# Mutating an antibody Fv against NapD

The target is the chaperone NapD from Chromatiales, possibly a single domain of it.

Target sequence: MDASTRAAVLKGPGAGQLHVASVIVHCRPEKLQSLKAWLIEQEGVEIPVSSPEGKLVVVSESDSERAIADLMQMIGDRPGVLNTAMVYHEIIDNEDDSP

Starting Fv: VH: EVKLEESGGGLVQPGGSMKLSCAASGFTFSHIDIDWVRQSPEKGLEWVAEIGTKGSGLAIHYAESVKGRFTVSRDDSKSSVYLQMNSLRAEDTGIYYCSGEALVYWGQGTLVTVSA VL: QVVLTQSPGIMSASPGEKVTITCSASSSIDDMYWFQQKPGTSPKLWIYSTDTLKSGVPARFRGSGSGTSYSLTISRMEAEDAATYYCQQYYLGITTFGGGTKLEIK

The predicted pose of the binder on its target:
């Protein structure tokens, strides 16, 4: 249970809240297209960076921190995925995100 | 809803030039790669070119049959990709599609006819 | 560059028949993709990762194969399955398609 999950228990998901995570993924180059085809079937997923050599940045948006964690495990289980690392997780709230 | 729309096709003589456009909506365009794929009765589907995202270094690849004659580019501020086609040949005749995200999303295509 | 050879080029099948379309690669590849296209429409991704059906594709479809030999199978032909099917491969930024198989209903 990470810090973001603890915060969600205390606050709960609010109306208009958005959970955003960035995950670095490295996969075998020959599995890149199939990994991308699978990723874009996943709700709230974008792939702002991918290279023919099998390096990706995957961005996930959801209402739920649990959905992000489940996605990361599923990515790690995909054929040819060599490693994954979450490098960013943010909750975006239209009331509380004012600087 | 994700949508891709090609435009700019038409009739052109051999040796001529033509520029195709692909406009996208319904996704963050700067995060998608785009492929051009053409289709003719003689050859079926034939991949033409790929252009990656700016974040991935704008990786660009061409089919051998078009290398040196075609140039792909993108303008993320207009949510568009372009295919500049020079030194056109009869065998370049076909329907040209743009396709996004590992060939999952496709436009309806634009017809290019290269004929004397 | 990998050359994909589809067989047959054209075939017909009666409703309920099993259909098999093959795609041979000139060298060993790791994954095969299949597209369905009906006249007047754009291609649709049908099968990816060799054997994974795209969402919405009927369960009567199956993809299989490895190395240089791949196939698309329809367990029981239906009229709506009449279309042209293309195999496709990808490696390091380069995509190639097979020549297509036109599947007609008898």
């Amino acid at each position: 249970m990470d810090a973001s999950t603890r915060a969600a228990v205390l606050k709960g998901p609010g109306a208009g809240q958005l959970h955003v995570a960035s995950v670095i993924v490295h996969c075998r180059p020959e599995k890149l297209q199939s990994l991308k085809a699978w990723l874009i079937e996943q709700e709230g997923v974008e792939i702002p960076v991918s290279s023919p050599e099998g390096k990706l940045v995957v961005v996930s948006e959801s209402d739920s921190e649990r959905a992000i964690a489940d996605l990361m495990q599923m990515i790690g289980d995909r054929p040819g995925v060599l490693n994954t690392a979450m490098v960013y997780h943010e909750i975006i709230d239209n009331e509380d995100d004012s600087p | 809803e994700v949508k891709l729309e090609e435009s700019g096709g038409g009739l052109v003589q051999p040796g001529g030039s033509m520029k195709l456009s692909c406009a996208a909506s319904g996704f963050t365009f700067s995060h998608i790669d785009i492929d051009w794929v053409r289709q003719s009765p003689e050859k079926g589907l034939e991949w033409v070119a790929e252009i990656g995202t700016k974040g991935s270094g704008l990786a660009i690849h061409y089919a051998e049959s078009v290398k040196g004659r075609f140039t792909v580019s993108r303008d993320d501020s207009k949510s568009s990709v372009y295919l500049q086609m020079n030194s056109l040949r009869a065998e370049d005749t076909g329907i040209y599609y743009c396709s996004g995200e590992a060939l999952v999303y496709w436009g309806q295509g634009t017809l290019v006819t290269v004929s004397a | 560059q990998v050359v994909l050879t589809q067989s047959p080029g054209i075939m017909s099948a009666s409703p309920g028949e099993k259909v098999t379309i093959t795609c041979s690669a000139s060298s060993s590849i790791d994954d095969m993709y299949w597209f369905q296209q009906k006249p007047g429409t754009s291609p649709k991704l049908w099968i990816y990762s060799t054997d994974t059906l795209k969402s919405g594709v009927p369960a009567r479809f199956r993809g299989s194969g490895s190395g240089t030999s791949y196939s698309l199978t329809i367990s029981r032909m239906e009229a709506e399955d009449a279309a042209t099917y293309y195999c496709q491969q990808y490696y390091l930024g380069i995509t190639t398609f097979g020549g297509g198989t036109k599947l007609e209903i008898k």

All structures and binding effects here come from computation, not measurement. Numbering is sequential along each chain, and binder residues are always labelled heavy or light.

The light chain sits along the target's helix from P29 to E41. Light Y33, Y48, Y90 and Y91 lie against it, while light D30, D31 and K54 form salt bridges with target R28, K31 and E41, respectively. Heavy D33 pairs with target K36, CDR-H3 rests on target I40, and CDR-H1 and CDR-H2 follow the target from E46 to S50. This design is the first running best.

## Heavy T28H, light D31Q and light Q88D

With heavy T28H, light D31Q and light Q88D, the Fv is predicted to bind far less strongly. Originally, heavy T28 hydrogen-bonds to target E46, light D31 engages target K31 and S34, and light Q88 hydrogen-bonds to target Q33. Glutamine cannot keep the salt bridge to K31, but the mutant has no reliable pose, so the cause remains open.

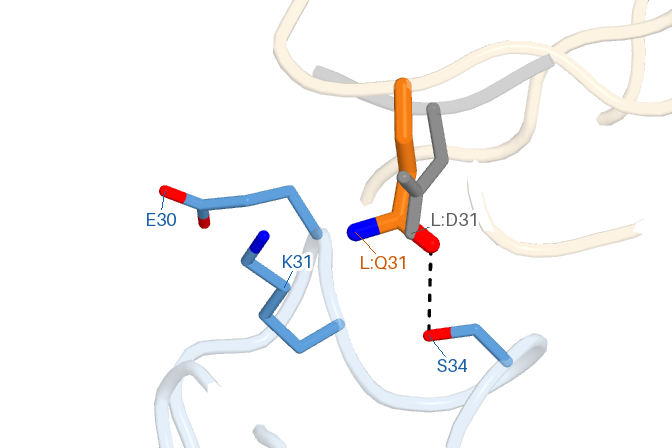
Light D31Q near target E30, K31 and S34, with the old side chain gray, the new one orange and target residues blue. Only one of the repeated predictions is pictured each time, with dashes for its possible hydrogen bonds; a bond that most other predictions lack is treated as absent in the text.

## Heavy H31S, T53H and G55S

In silico, the affinity of the heavy H31S, T53H and G55S mutant declines sharply from the running best. Heavy H31 and T53 normally hold target E46 and P48, and heavy G55 grazes target V49. Shortening one contact residue while enlarging another may spoil the fit, though the mutant's placement is too uncertain to tell.

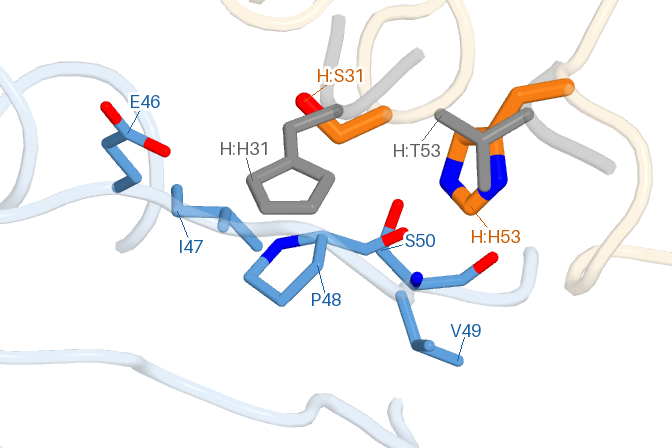
Heavy H31S and T53H beside target E46 through S50.

## Heavy E101W, light D30P and light S55Y

For heavy E101W with light D30P and S55Y, predicted binding strength shrinks. Tryptophan lies against target I40, as glutamate already does. Proline gives up the salt bridge to target R28, and tyrosine keeps only the backbone hydrogen bond to target E41. The polar losses probably go uncompensated.

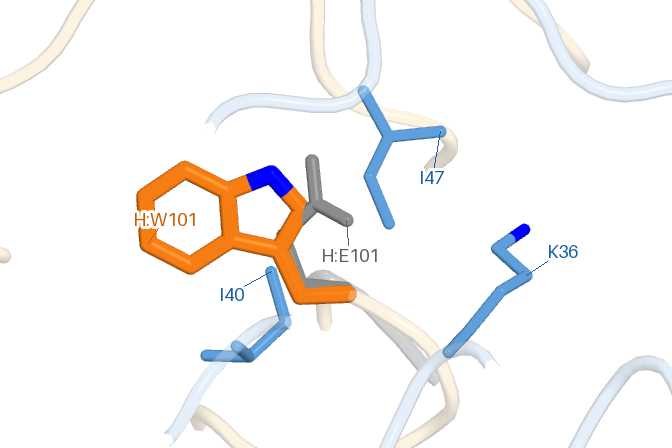
Heavy E101W with target K36, I40 and I47.

## Heavy G55L

Swap in heavy G55L and the Fv ends up a stronger predicted binder. Glycine hardly reaches target V49, whereas leucine settles against it, plausibly burying hydrophobic surface beside CDR-H2. This lone mutation earns the credit and enters the running best.

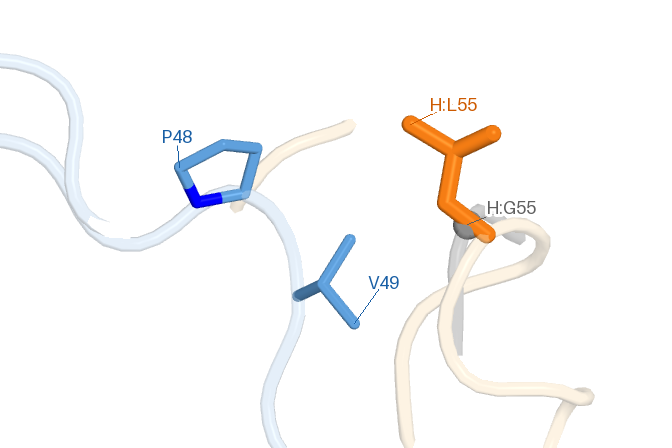
Heavy G55L next to target P48 and V49.

## Heavy F29L, heavy L55G and light I29V

Versus the running best, the mutant with heavy F29L, heavy L55G and light I29V is predicted to bind far worse. Restoring glycine gives up the packing on target V49, and new contacts, including a salt bridge from heavy E101 to target K36, do not rescue it. Neither position 29 steadily touches the target, but smaller side chains there may support the CDR1 loops less well.

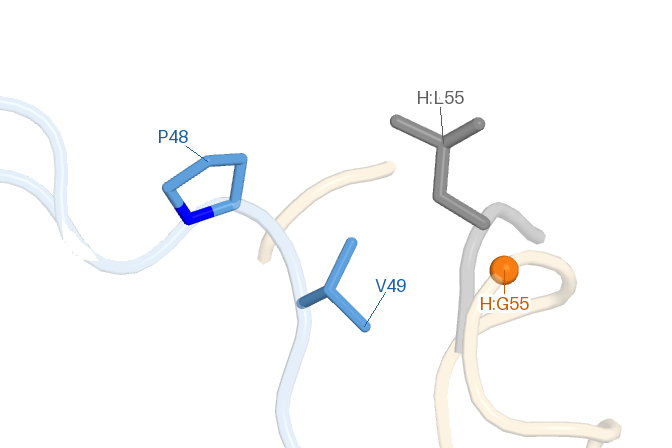
Heavy L55G next to target P48 and V49.

## Heavy D33Q, light Y33E and light Y91R

For heavy D33Q with light Y33E and Y91R, computed affinity falls. Heavy Q33 replaces the salt bridge to target K36 with a hydrogen bond and loses the bond to target S50. Light E33 only skims target Q33 and S34, and light R91 leaves target P29 and E30. Flexible, charged side chains seem poor substitutes for these rings.

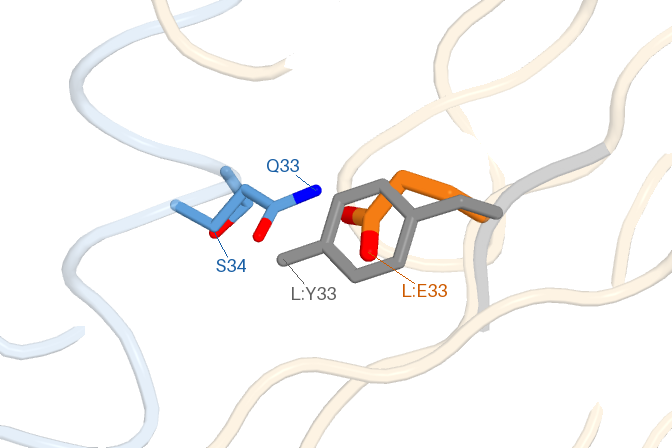
Light Y33E beside target Q33 and S34.

## Heavy D33W, A102Y and L103N

If the Fv takes heavy D33W, A102Y and L103N, it is expected to bind much less strongly. Tryptophan loses the bonds to target K36 and S50. Tyrosine adds packing against K36 but cannot balance its charge, a likely cost. Heavy 103 only brushes target Q33 either way.

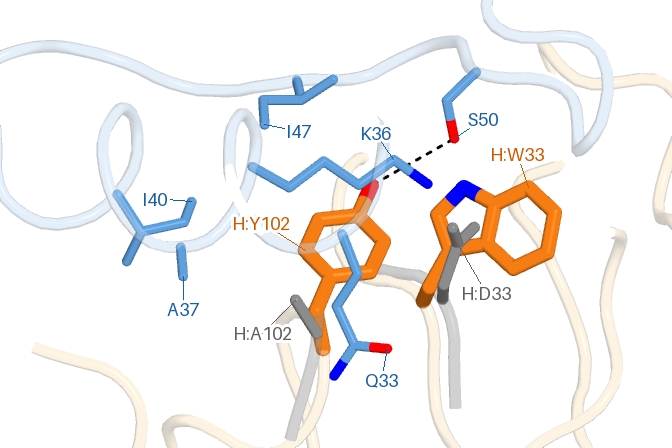
Heavy A102Y and D33W among target Q33, K36, A37, I40, I47 and S50.

## Heavy Y105V, light Y33R and light S49Q

The modelled affinity of the heavy Y105V, light Y33R and light S49Q mutant drops steeply, and no dependable pose emerges. It removes the rings that cover target I40, Q33 and S34, and enlarges a serine near target S34 and R78. Lost packing and crowding are both plausible causes.

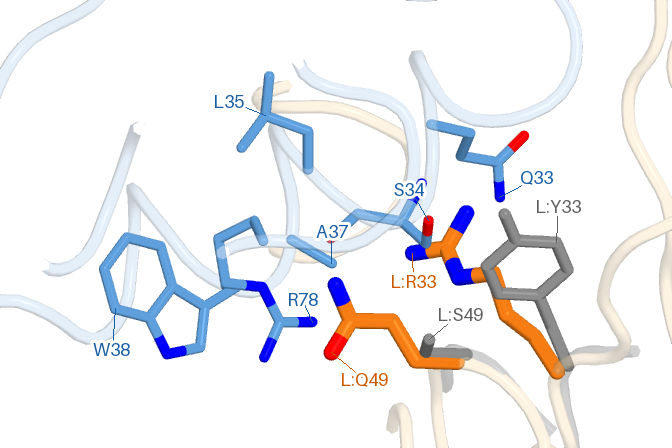
Light Y33R and S49Q, overlaid on the earlier design's pose, with target Q33, S34, A37, W38 and R78.

## Heavy L55M, light Y48G and light S49K

With heavy L55M and light Y48G and S49K, predicted binding strength shrinks greatly. Methionine could still suit target V49, but glycine deletes a framework ring that covers target A37, W38 and E41. Lysine also brings positive charge near target R78. With the pose unresolved, these remain suspects only.

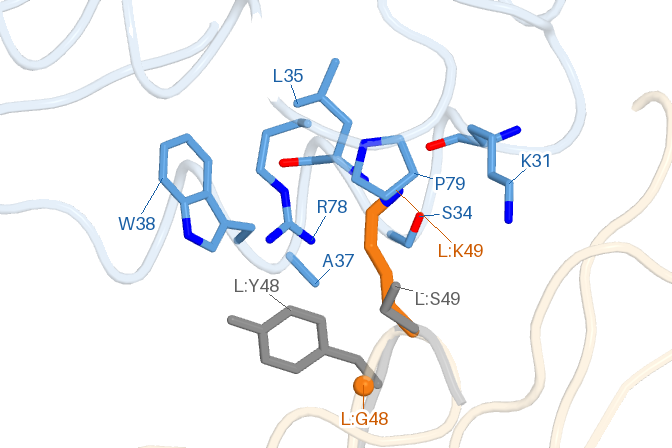
Light Y48G and S49K, overlaid on the earlier design's pose, near target K31, S34, A37, W38 and R78.

## Light K54L, S55I and Y91H

Swap in light K54L, S55I and Y91H and the predicted result is a weaker binder. Leucine and isoleucine both lie against target E41, but its salt bridge and the serine's side-chain hydrogen bond disappear. Histidine does not hold target P29 and E30. Either site could account for the decline.

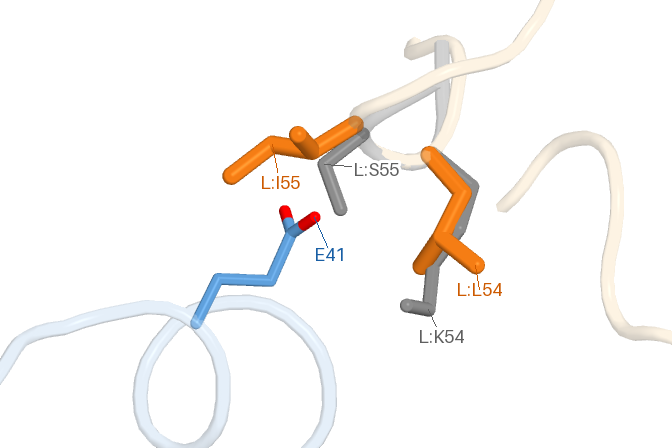
Light S55I and K54L around target E41.

## Heavy A102F, light S49D and light Y91I

Versus the running best, heavy A102F with light S49D and Y91I binds worse in the model. Phenylalanine gains packing on target L32, Q33 and K36, and aspartate gains salt bridges to target K31 and R78, while isoleucine loses target P29 and E30. The contacts alone do not explain the decline. Losing light Y91, or the cost of burying the new side chains, may outweigh the gains.

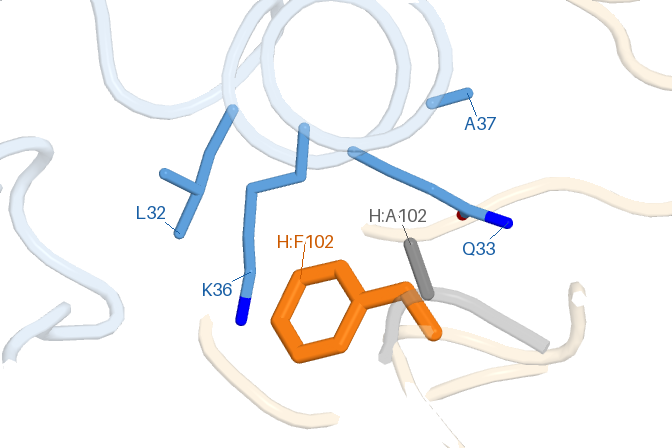
Heavy A102F with target L32, Q33, K36 and A37.

## Heavy T28S, heavy D33E and light Y90L

For heavy T28S and D33E with light Y90L, predicted affinity falls. Serine keeps the hydrogen bond to target E46. Glutamate still pairs with target K36 but loses target S50, and leucine keeps target Q33 but loses target L32. Other CDR-L3 contacts and the light K54 salt bridge also slip, suggesting that length and shape matter alongside charge.

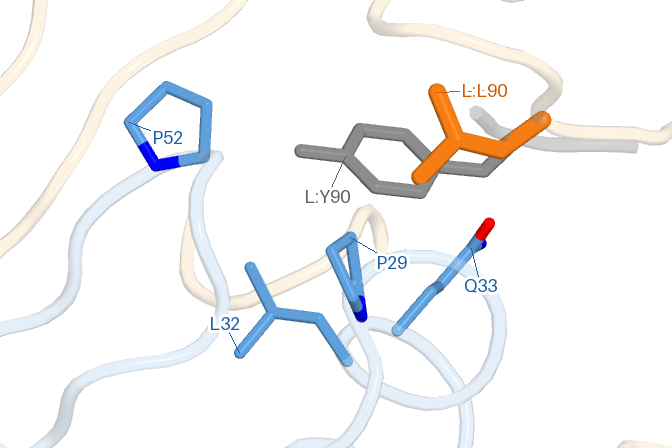
Light Y90L near target P29, L32, Q33 and P52.

## Light T50I, T52E and K54R

Given light T50I, T52E and K54R, the Fv is predicted to bind more strongly. Glutamate reaches target R78, forming a salt bridge where threonine has no steady contact. Arginine keeps the bridge to target E41, and isoleucine makes no lasting contact. The new charge pair is a plausible source of the gain, even though light D31 releases target K31 and light Y48 loses its hydrogen bond to target E41. All three mutations carry forward.

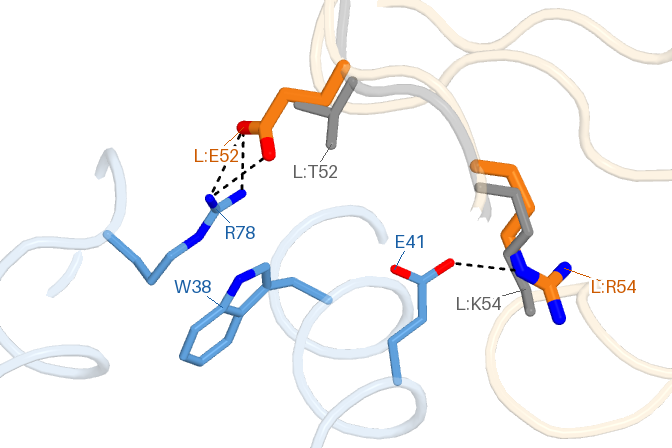
Light K54R and T52E with target W38, E41 and R78.

## Heavy H31N, heavy G52L and light T95S

In silico, the heavy H31N, heavy G52L and light T95S mutant improves on the running best's affinity. Asparagine preserves the contacts with target E46 and P48, and light 95 still only grazes target Q33. Leucine adds packing on target P52, which glycine does not reach. That hydrophobic contact may help, as may a new salt bridge from light D30 to target K31. All three join the running best.

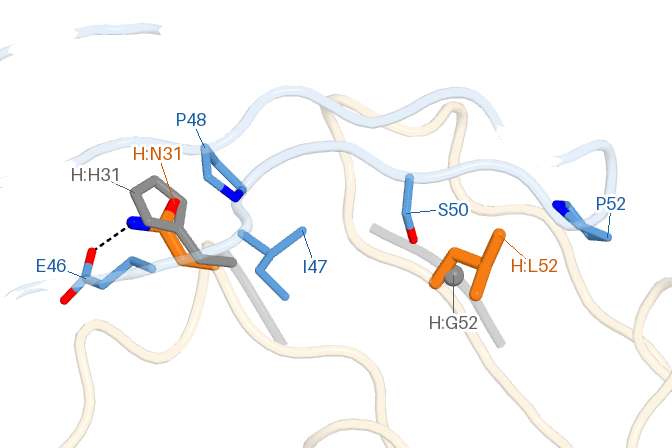
Heavy H31N and G52L with target E46, I47, P48, S50 and P52.

## Light R54K

For light R54K, predicted binding strength persists at about the same level. Lysine, like arginine, pairs with target E41, and also packs against it. Either positive residue seems to serve, which suggests that K54R contributes little to the earlier gain. The running best keeps arginine.

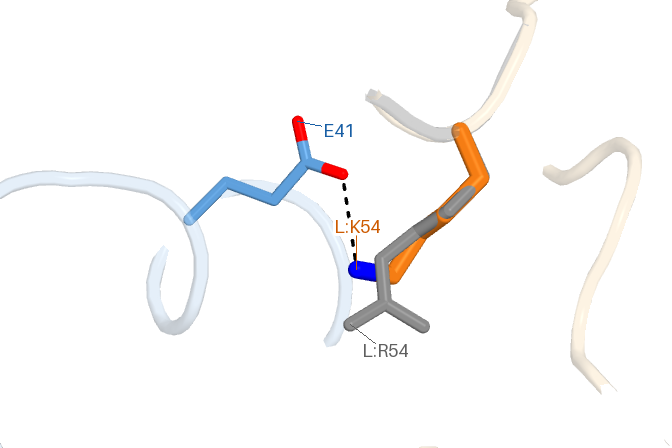
Light R54K beside target E41.

## Light S55L

Swap in light S55L and the Fv is expected to bind much like the running best. By now light S55 bonds to target E41 only through its backbone, which leucine can do equally well. Added packing on E41 and a restored hydrogen bond from light Y48 bring no clear benefit, so serine stays.

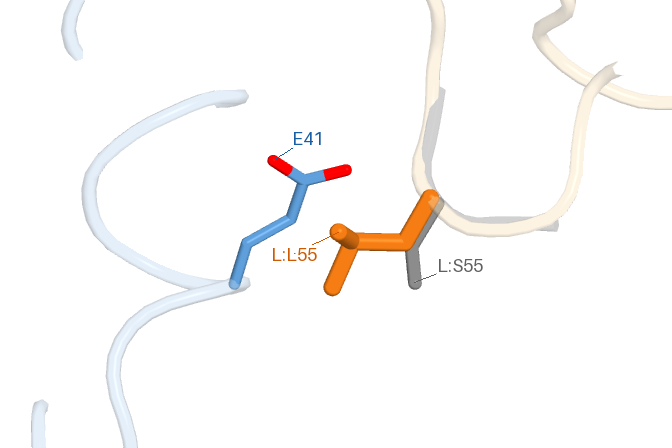
Light S55L beside target E41.

## The final design

The overall best carries heavy H31N, G52L and G55L, and light T50I, T52E, K54R and T95S. It is predicted to bind far better than the starting Fv, with a confidently modelled interface.

Final Fv: VH: EVKLEESGGGLVQPGGSMKLSCAASGFTFSNIDIDWVRQSPEKGLEWVAEILTKLSGLAIHYAESVKGRFTVSRDDSKSSVYLQMNSLRAEDTGIYYCSGEALVYWGQGTLVTVSA VL: QVVLTQSPGIMSASPGEKVTITCSASSSIDDMYWFQQKPGTSPKLWIYSIDELRSGVPARFRGSGSGTSYSLTISRMEAEDAATYYCQQYYLGISTFGGGTKLEIK

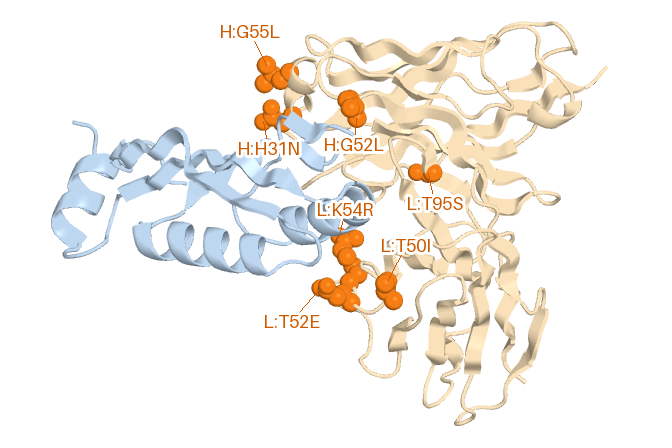
The final complex, with the target pale blue, the binder pale orange and side chains that differ from the start as orange spheres.

## What NapD wants from a binder

The predictions favor aromatic cover along the target's helix, from light Y33, Y48, Y90 and Y91. They also favor matched charges: a short aspartate at heavy 33 for target K36 and S50, acidic residues at light 30 for target R28 and K31 and at light 52 for target R78, and lysine or arginine at light 54 for target E41. Polar side chains at heavy 28 and 31 hold target E46, while light 55 tolerates serine or leucine.

In CDR-H2 they favor leucine at heavy 55 against target V49, the only gain traced to a single mutation, and probably leucine at heavy 52 against target P52.

They argue against replacing the interface tyrosines, altering heavy D33 or trading salt bridges for hydrophobic bulk. Large rings at heavy 101 or 102 add no evident benefit. Because these mutations come in groups, the warnings apply most firmly to the combinations tried.